User: What chemical problem does this site on a bacterial polymerase beta nucleotidyltransferase domain-containing protein pose for a 68-residue minibinder?
Target: MTQRKISPKIKEITEKIVKEFQPEKIILFGSFAYGKPKPSSDIDLLIIKKSKKRKVERIKEVLMKVESDIPLGPVVYTPKEIQERLDLGDFFFQSIFKKGKLLYEK
Starting binder: MKEKFIKLFSKIKELLKKDKGKNIYQRIFRALFKMFQAAGHGQTFDPDLLDMLEEFYEDFKSYLRKKQ

Predicted complex (target, then binder):
């Protein structure tokens, strides 16, 4: 983490997501995980959760139900979808699992 | 990369310019755009991503009409 003041807020957001959605895993990626965050930076989160909803609806639900002073950038995939992306060599997800910070795992 | 993605992203960017403030649609778009950029870079492509962009575009247009 780049700043001590951001870490407690990320922990608080993680706890809200766990309580509301009971996901399998949450991984922090992007500037707060391995970049240089700016005051306008989003907290980018990969949320792995079983769901029958369409992916856009999953994102919208997190943004509507989880309030945060710092804007969230959630991406929500099922465990099966993640495995499929990794098997195909999807660079986006490979980078997250290689360089991201695990925030929660069931 | 499919030409449909590029056209949809252009249309969405135009709508975002007309919206004065930050909103949920800007955040959803940024998430989708990050996924699209990675797909282009890695040469792999989530087949649902086009459907996600079309769904988002229609939802965002509806939101803007009601906001007026």
């Amino acid at each position: 983490m780049t700043q001590r003041k951001i870490s407690p807020k990320i922990k608080e957001i993680t706890e809200k997501i766990v309580k509301e959605f009971q996901p399998e895993k949450i991984i922090l990626f992007g500037s707060f995980a391995y970049g240089k965050p700016k005051p306008s930076s989003d907290i980018d989160l990969l949320i792995i959760k079983k769901s029958k909803k369409r992916k856009v609806e999953r994102i919208k639900e997190v943004l509507m139900k989880v309030e945060s002073d710092i804007p969230l950038g959630p991406v929500v995939y099922t465990p099966k979808e993640i495995q499929e992306r990794l098997d195909l060599g999807d660079f986006f997800f490979q980078s997250i699992f290689k360089k991201g910070k695990l925030l929660y795992e069931k | 990369m499919k030409e449909k993605f590029i056209k949809l992203f252009s249309k969405i960017k135009e709508l975002l310019k007309k919206d004065k403030g930050k909103n949920i649609y800007q955040r959803i778009f940024r998430a989708l755009f990050k996924m699209f950029q990675a797909a282009g870079h890695g040469q792999t492509f989530d087949p649902d991503l086009l459907d996600m962009l079309e769904e988002f575009y229609e939802d965002f247009k509806s939101y803007l009409r009601k906001k007026q």

Advisor: It mixes greasy and charged surfaces, so a binder must cover hydrophobic side chains without stranding the charges beside them. Initially, binder helix 2 lies against the target's I59, L63, V75 and F92 and forms salt bridges with its D42 and D44. Helix 3 faces the target's R54, K55, V56 and K60. Every structure and binding effect here is a computational prediction, not a measurement.

User: What does F45V in the binder do to affinity?

Advisor: It is predicted to leave it about the same, so the starting design remains the current lead. The loop phenylalanine only grazes target R85 and valine makes no lasting contact, suggesting the ring adds little.

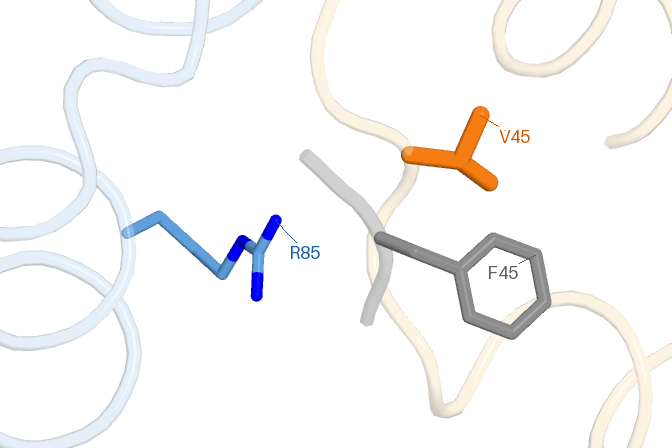
F45V near target R85, with the old side chain gray, the new one orange and target residues blue. Throughout, dashed lines are the polar contacts of just the one model drawn; the text goes by what most predictions agree on, which may be fewer bonds.

User: Does F5V/M35R give the target a stronger partner?

Advisor: Yes, a stronger one by prediction, and both mutations are kept. Position 5 in helix 1 stays off the interface. In helix 2, methionine rests against target V75, Y77 and F92. Arginine gives up V75, reaches F93 and hydrogen-bonds to Y77. Its long stem and polar tip plausibly suit these aromatics, though this step cannot separate the mutations.

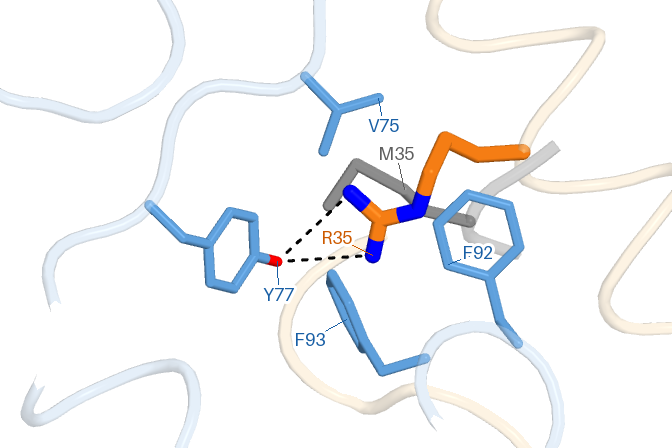
M35R with target V75, Y77, F92 and F93.

User: Were the binder to carry D19N/I24V, how would it fare?

Advisor: Likely better, and this becomes the current lead. Loop position 19 touches the target in neither form, while the smaller valine in helix 2 meets target K60, L63 and M64 just as isoleucine does. Binder Q43 gains contact with target F91, but the mutated residues' own contacts don't explain the improvement.

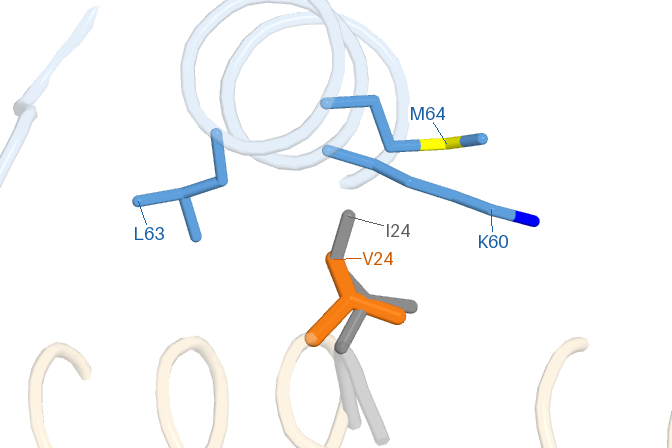
I24V with target K60, L63 and M64.

User: Is R35M/M52P affinity-enhancing, affinity-reducing or neutral?

Advisor: Strongly affinity-reducing in the prediction, so it is dropped. Methionine at 35 forfeits the hydrogen bond to target Y77 and the contact with F92. Proline at 52 still touches target K55 but loses V56. Lacking a backbone NH, it may also distort helix 3. Either mutation could be responsible.

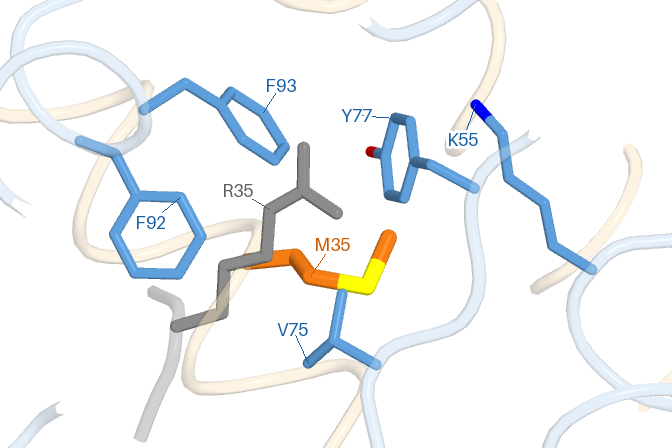
R35M with target K55, V75, Y77, F92 and F93.

User: What happens to affinity with A31I?

Advisor: It is predicted to rise, and I31 joins the current lead. Alanine in helix 2 makes no stable contact, whereas isoleucine reaches target I59, G73 and P74. The larger hydrophobic side chain probably fills spare room between the target's helix and strand.

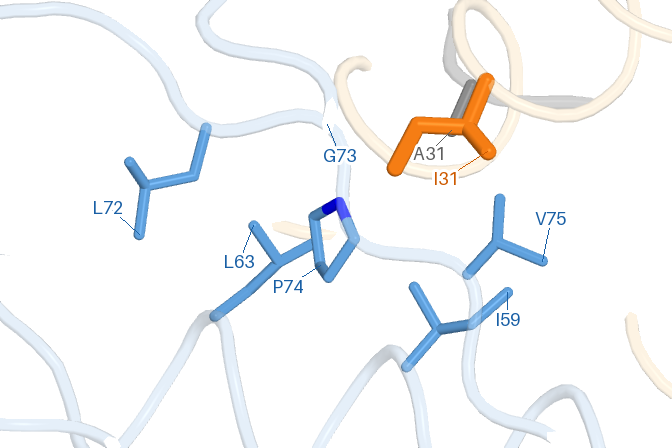
A31I with target I59, L63, L72, G73, P74 and V75.

User: Does R35L/G42P make a stronger partner than the current lead?

Advisor: No, the model expects a weaker one, and neither mutation stays. Leucine touches target V75 and F92 but cannot hydrogen-bond to Y77, and binder D48 loses its bond to that tyrosine too. Proline at 42, like glycine, makes no contact and may strain helix 2, so leucine cannot be blamed alone.

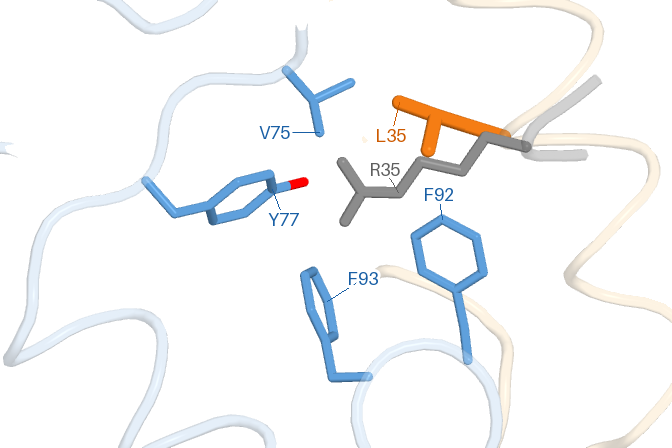
R35L with target V75, Y77, F92 and F93.

User: How would the binder fare with K34E/D59E?

Advisor: Likely worse, so the current lead stands. K34 in helix 2 forms salt bridges with target D42 and D44, and glutamate puts a negative charge beside those acids. In helix 3, E59 keeps the bridge to target K60 but approaches the target's acidic E57. Repulsion is a reasonable explanation, most obviously at 34.

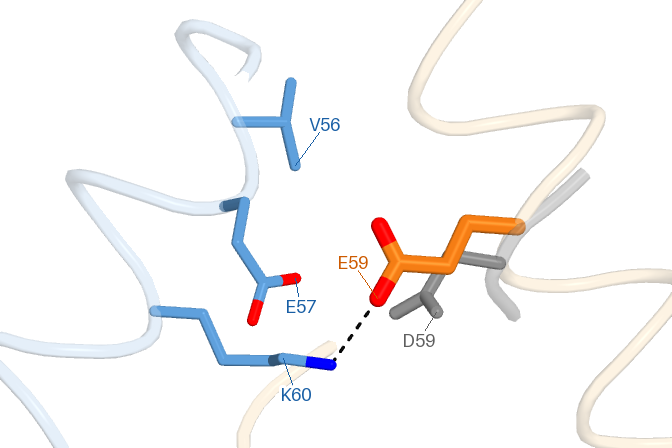
D59E with target V56, E57 and K60.

User: How would you categorise E55D/F56L?

Advisor: Affinity-neutral by prediction, and not adopted. Both lie in helix 3. The shorter aspartate keeps the salt bridge to target R54 but loses hydrogen bonds to the backbone of target V56 and E57. Leucine covers V56 as phenylalanine does. Binder D48 gains a bridge to target R85, which may offset the loss.

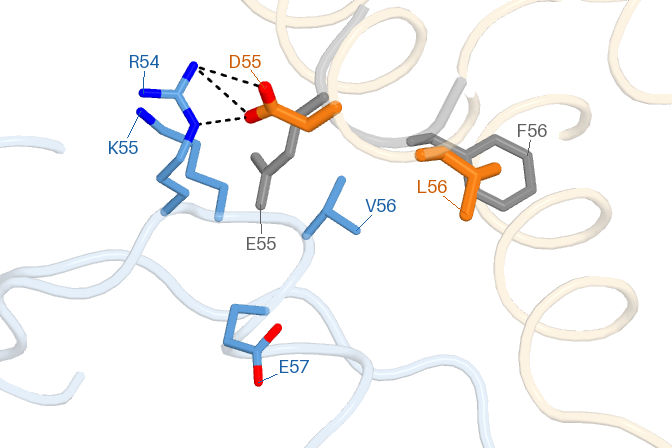
E55D and F56L with target R54, K55, V56 and E57.

User: What does G42K do to affinity?

Advisor: It raises the predicted affinity, and K42 is carried forward. Glycine offers the target no side chain, while lysine lies against target F91, as binder A38 and A39 now do too. Lysine's hydrocarbon stem can cover an aromatic ring, and replacing glycine may also steady helix 2.

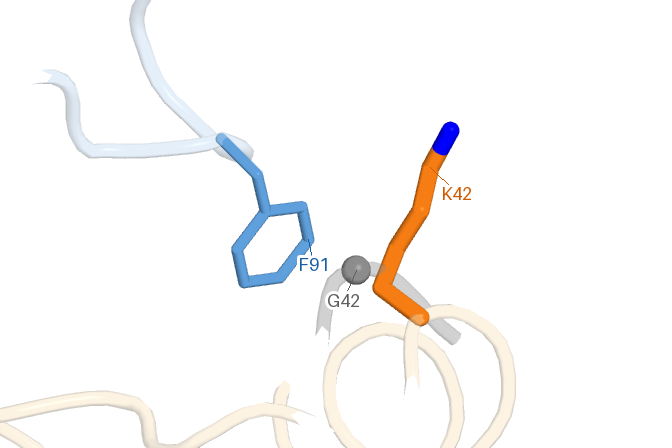
G42K with target F91.

User: Would D46V/L49D give the target a stronger partner?

Advisor: No, a weaker one is predicted, and the pair is set aside. Neither original residue has a lasting target contact in the current lead. Valine in the loop only brushes target R85 and L88, while D49 in helix 3 forms a salt bridge with R85. However, binder A38 and T44 lose target F91, so the new bridge may not repay the lost packing.

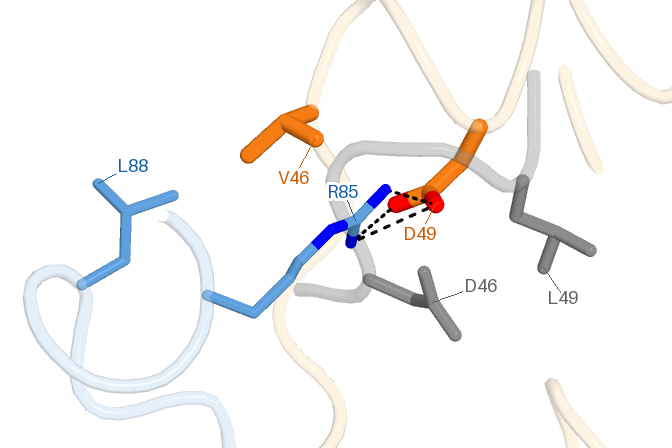
D46V and L49D with target R85 and L88, the old binder overlaid on the new pose.

User: Were it to carry E14T/E55D, how would it compare?

Advisor: Likely worse, leaving the current lead unchanged. Position 14 in helix 1 is off the interface either way. Aspartate at 55 bridges to target R54 but loses glutamate's hydrogen bonds to the backbone of target K55, V56 and E57. Shorter reach may matter, although E55D is tolerated alongside F56L in the earlier lead, and E14T could contribute.

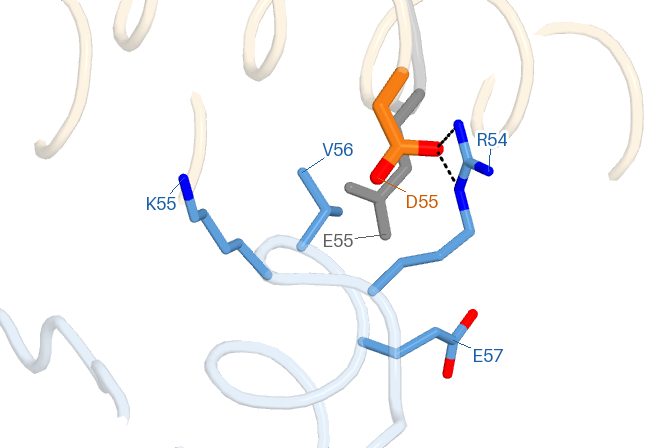
E55D with target R54, K55, V56 and E57.

User: Which category does L49D/E55D fall into?

Advisor: Affinity-reducing, by a large predicted margin, so it is discarded. D55 again trades the backbone hydrogen bonds for a bridge to target R54. Position 49 has no target contact before or after, yet binder R35 loses its hydrogen bond to target Y77 and binder A38 leaves target F91, suggesting a wider shift.

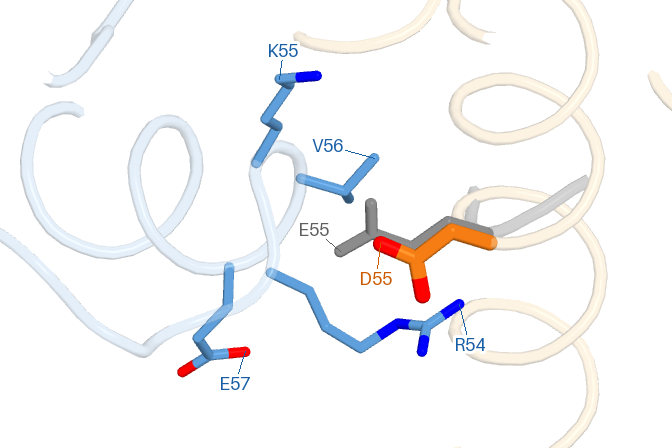
E55D beside target R54, K55, V56 and E57.

User: How does L49D/F56L affect affinity?

Advisor: It is predicted to fall sharply, and the current lead stays. L56 preserves the contact with target V56, and D49 finds no partner. Elsewhere, binder I31 loses target I59 and binder A38 loses target F91. Suspicion falls on L49D, common to these recent large drops, though it is not isolated here.

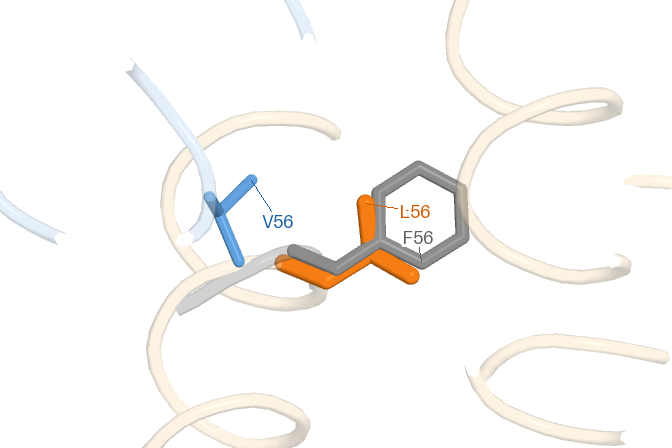
F56L with target V56.

User: Is the partner stronger with D51Q/M52I?

Advisor: No, it is computed to be weaker, and neither is retained. Position 51 in helix 3 merely swaps a glancing contact with target R54 for one with K55. Methionine at 52 spans target K55 and V56, but isoleucine meets only K55. Flexible methionine may fit better than a branched side chain, with D51Q's share unknown.

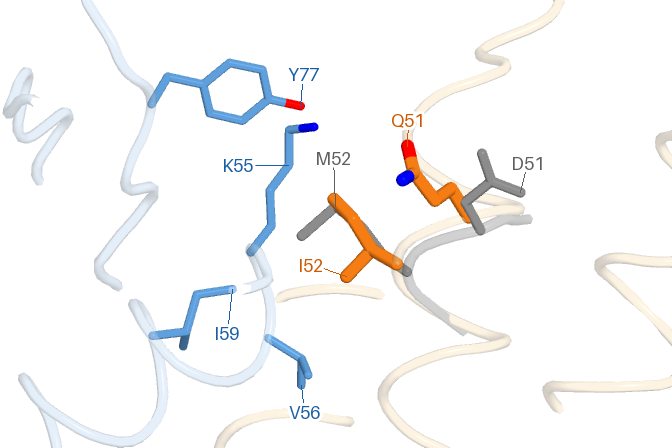
M52I and D51Q with target K55, V56, I59 and Y77.

User: How would a binder with E58D fare?

Advisor: Likely on par with the current lead, which remains in place. This helix 3 position has no persistent target contact with either acid, so shortening it while keeping the charge seems to matter little.

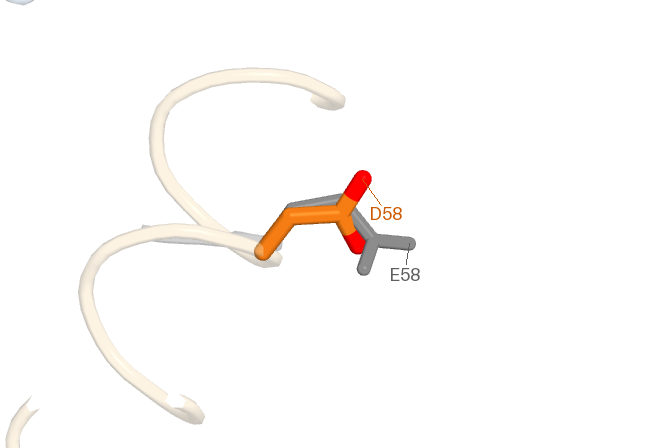
E58D, with no target residue close enough to draw.

User: Would you class I28Y/D48I as enhancing, reducing or neutral?

Advisor: Strongly reducing, according to the prediction, so it goes no further. At 28 in helix 2, tyrosine keeps target V56 but exchanges K60 for I59, which binder I31 loses, perhaps through crowding. D48 in helix 3 hydrogen-bonds to target Y77 and forms a salt bridge with R85. Isoleucine touches R85 and F93 but can make neither polar interaction. Both changes could be costly.

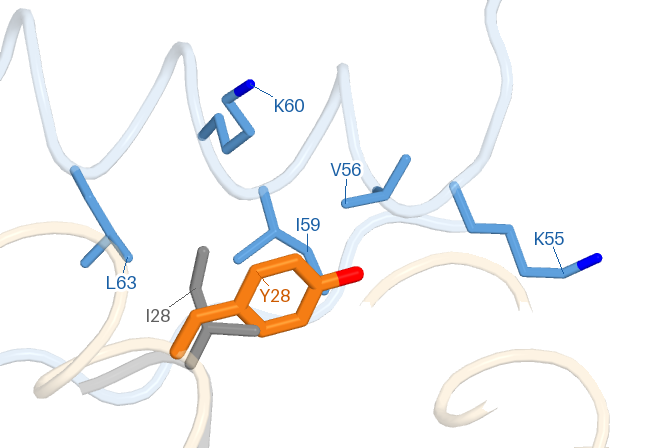
I28Y with target K55, V56, I59, K60 and L63.

User: What does R27S/D51N do to affinity?

Advisor: It lowers the predicted affinity and is not kept. R27 in helix 2 lies along target L63 and P71, while the short serine retains only L63. N51 gives up aspartate's faint contact with target R54 and removes a negative charge near that basic residue. Either lost coverage or lost charge could explain the decline.

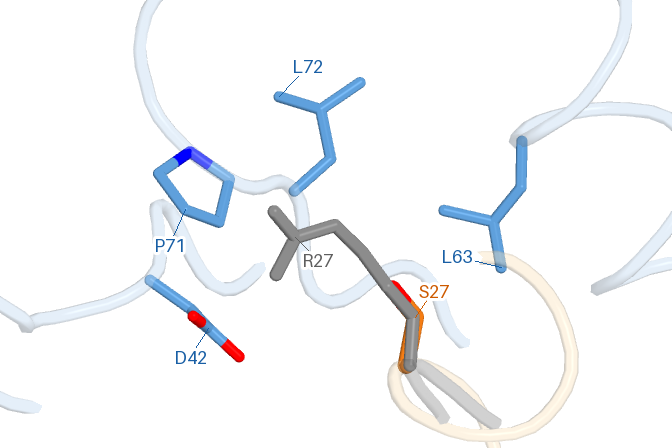
R27S with target D42, L63, P71 and L72.

User: Does L49D alone give the target a stronger partner?

Advisor: No, a far weaker one is predicted, so L49 stays. This mutation suffices for a large drop, although neither side chain holds a target contact. Binder Y25 loses packing against target K60, binder R35 its bond to target Y77, and binder A38 its contact with target F91. Leucine may support the binder's own fold, which a charge near its D46 and D48 could unsettle. That would also fit the poor predictions for every pair containing L49D.

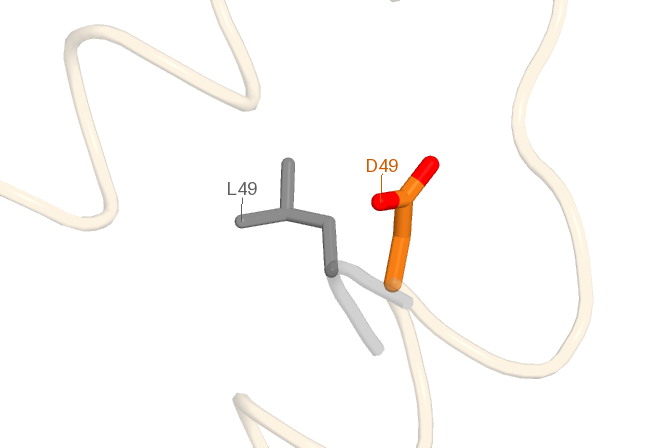
L49D, with no target residue near enough to show.

User: Which design comes out best, and what does this target want?

Advisor: The best carries F5V/D19N/I24V/A31I/M35R/G42K. It is predicted to bind far better than the start, with a confidently modelled interface.
Final binder: MKEKVIKLFSKIKELLKKNKGKNVYQRIFRILFKRFQAAGHKQTFDPDLLDMLEEFYEDFKSYLRKKQ

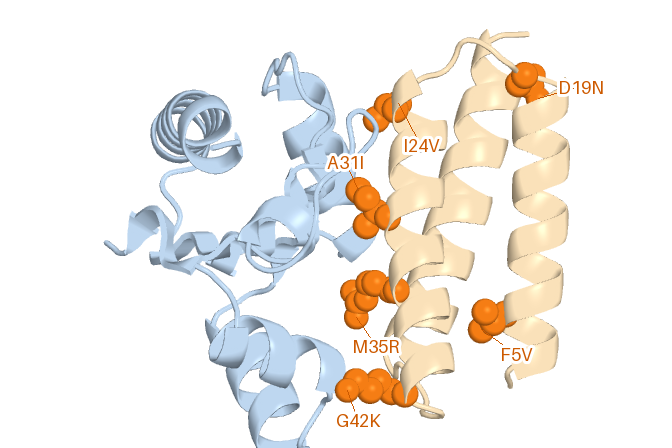
The final complex, with the target pale blue, the binder pale orange and side chains differing from the start as orange spheres.

The predictions favor hydrophobic coverage bordered by matched charges. The clearest gains come from binder I31, filling in beside target I59, and binder K42, lying against target F91. Binder V24, I28, M52 and a hydrophobic residue at 56 cover the target helix bearing V56 and L63, helped by the long stem of binder R27.

On the polar side, they favor binder R35 and D48 for hydrogen bonds to target Y77, and positive R30 and K34 facing target D42 and D44. Binder acids D48 and D59 pair with target R85 and K60, while binder E55 reaches the target backbone. Support for these comes from contacts and paired mutations, so it is less direct.

Above all, the predictions argue against aspartate at binder position 49, despite its lack of direct contact. More tentatively, they disfavor an acid at 34, helix prolines at 42 or 52, a bulky ring at 28, and purely hydrophobic replacements at 35 or 48.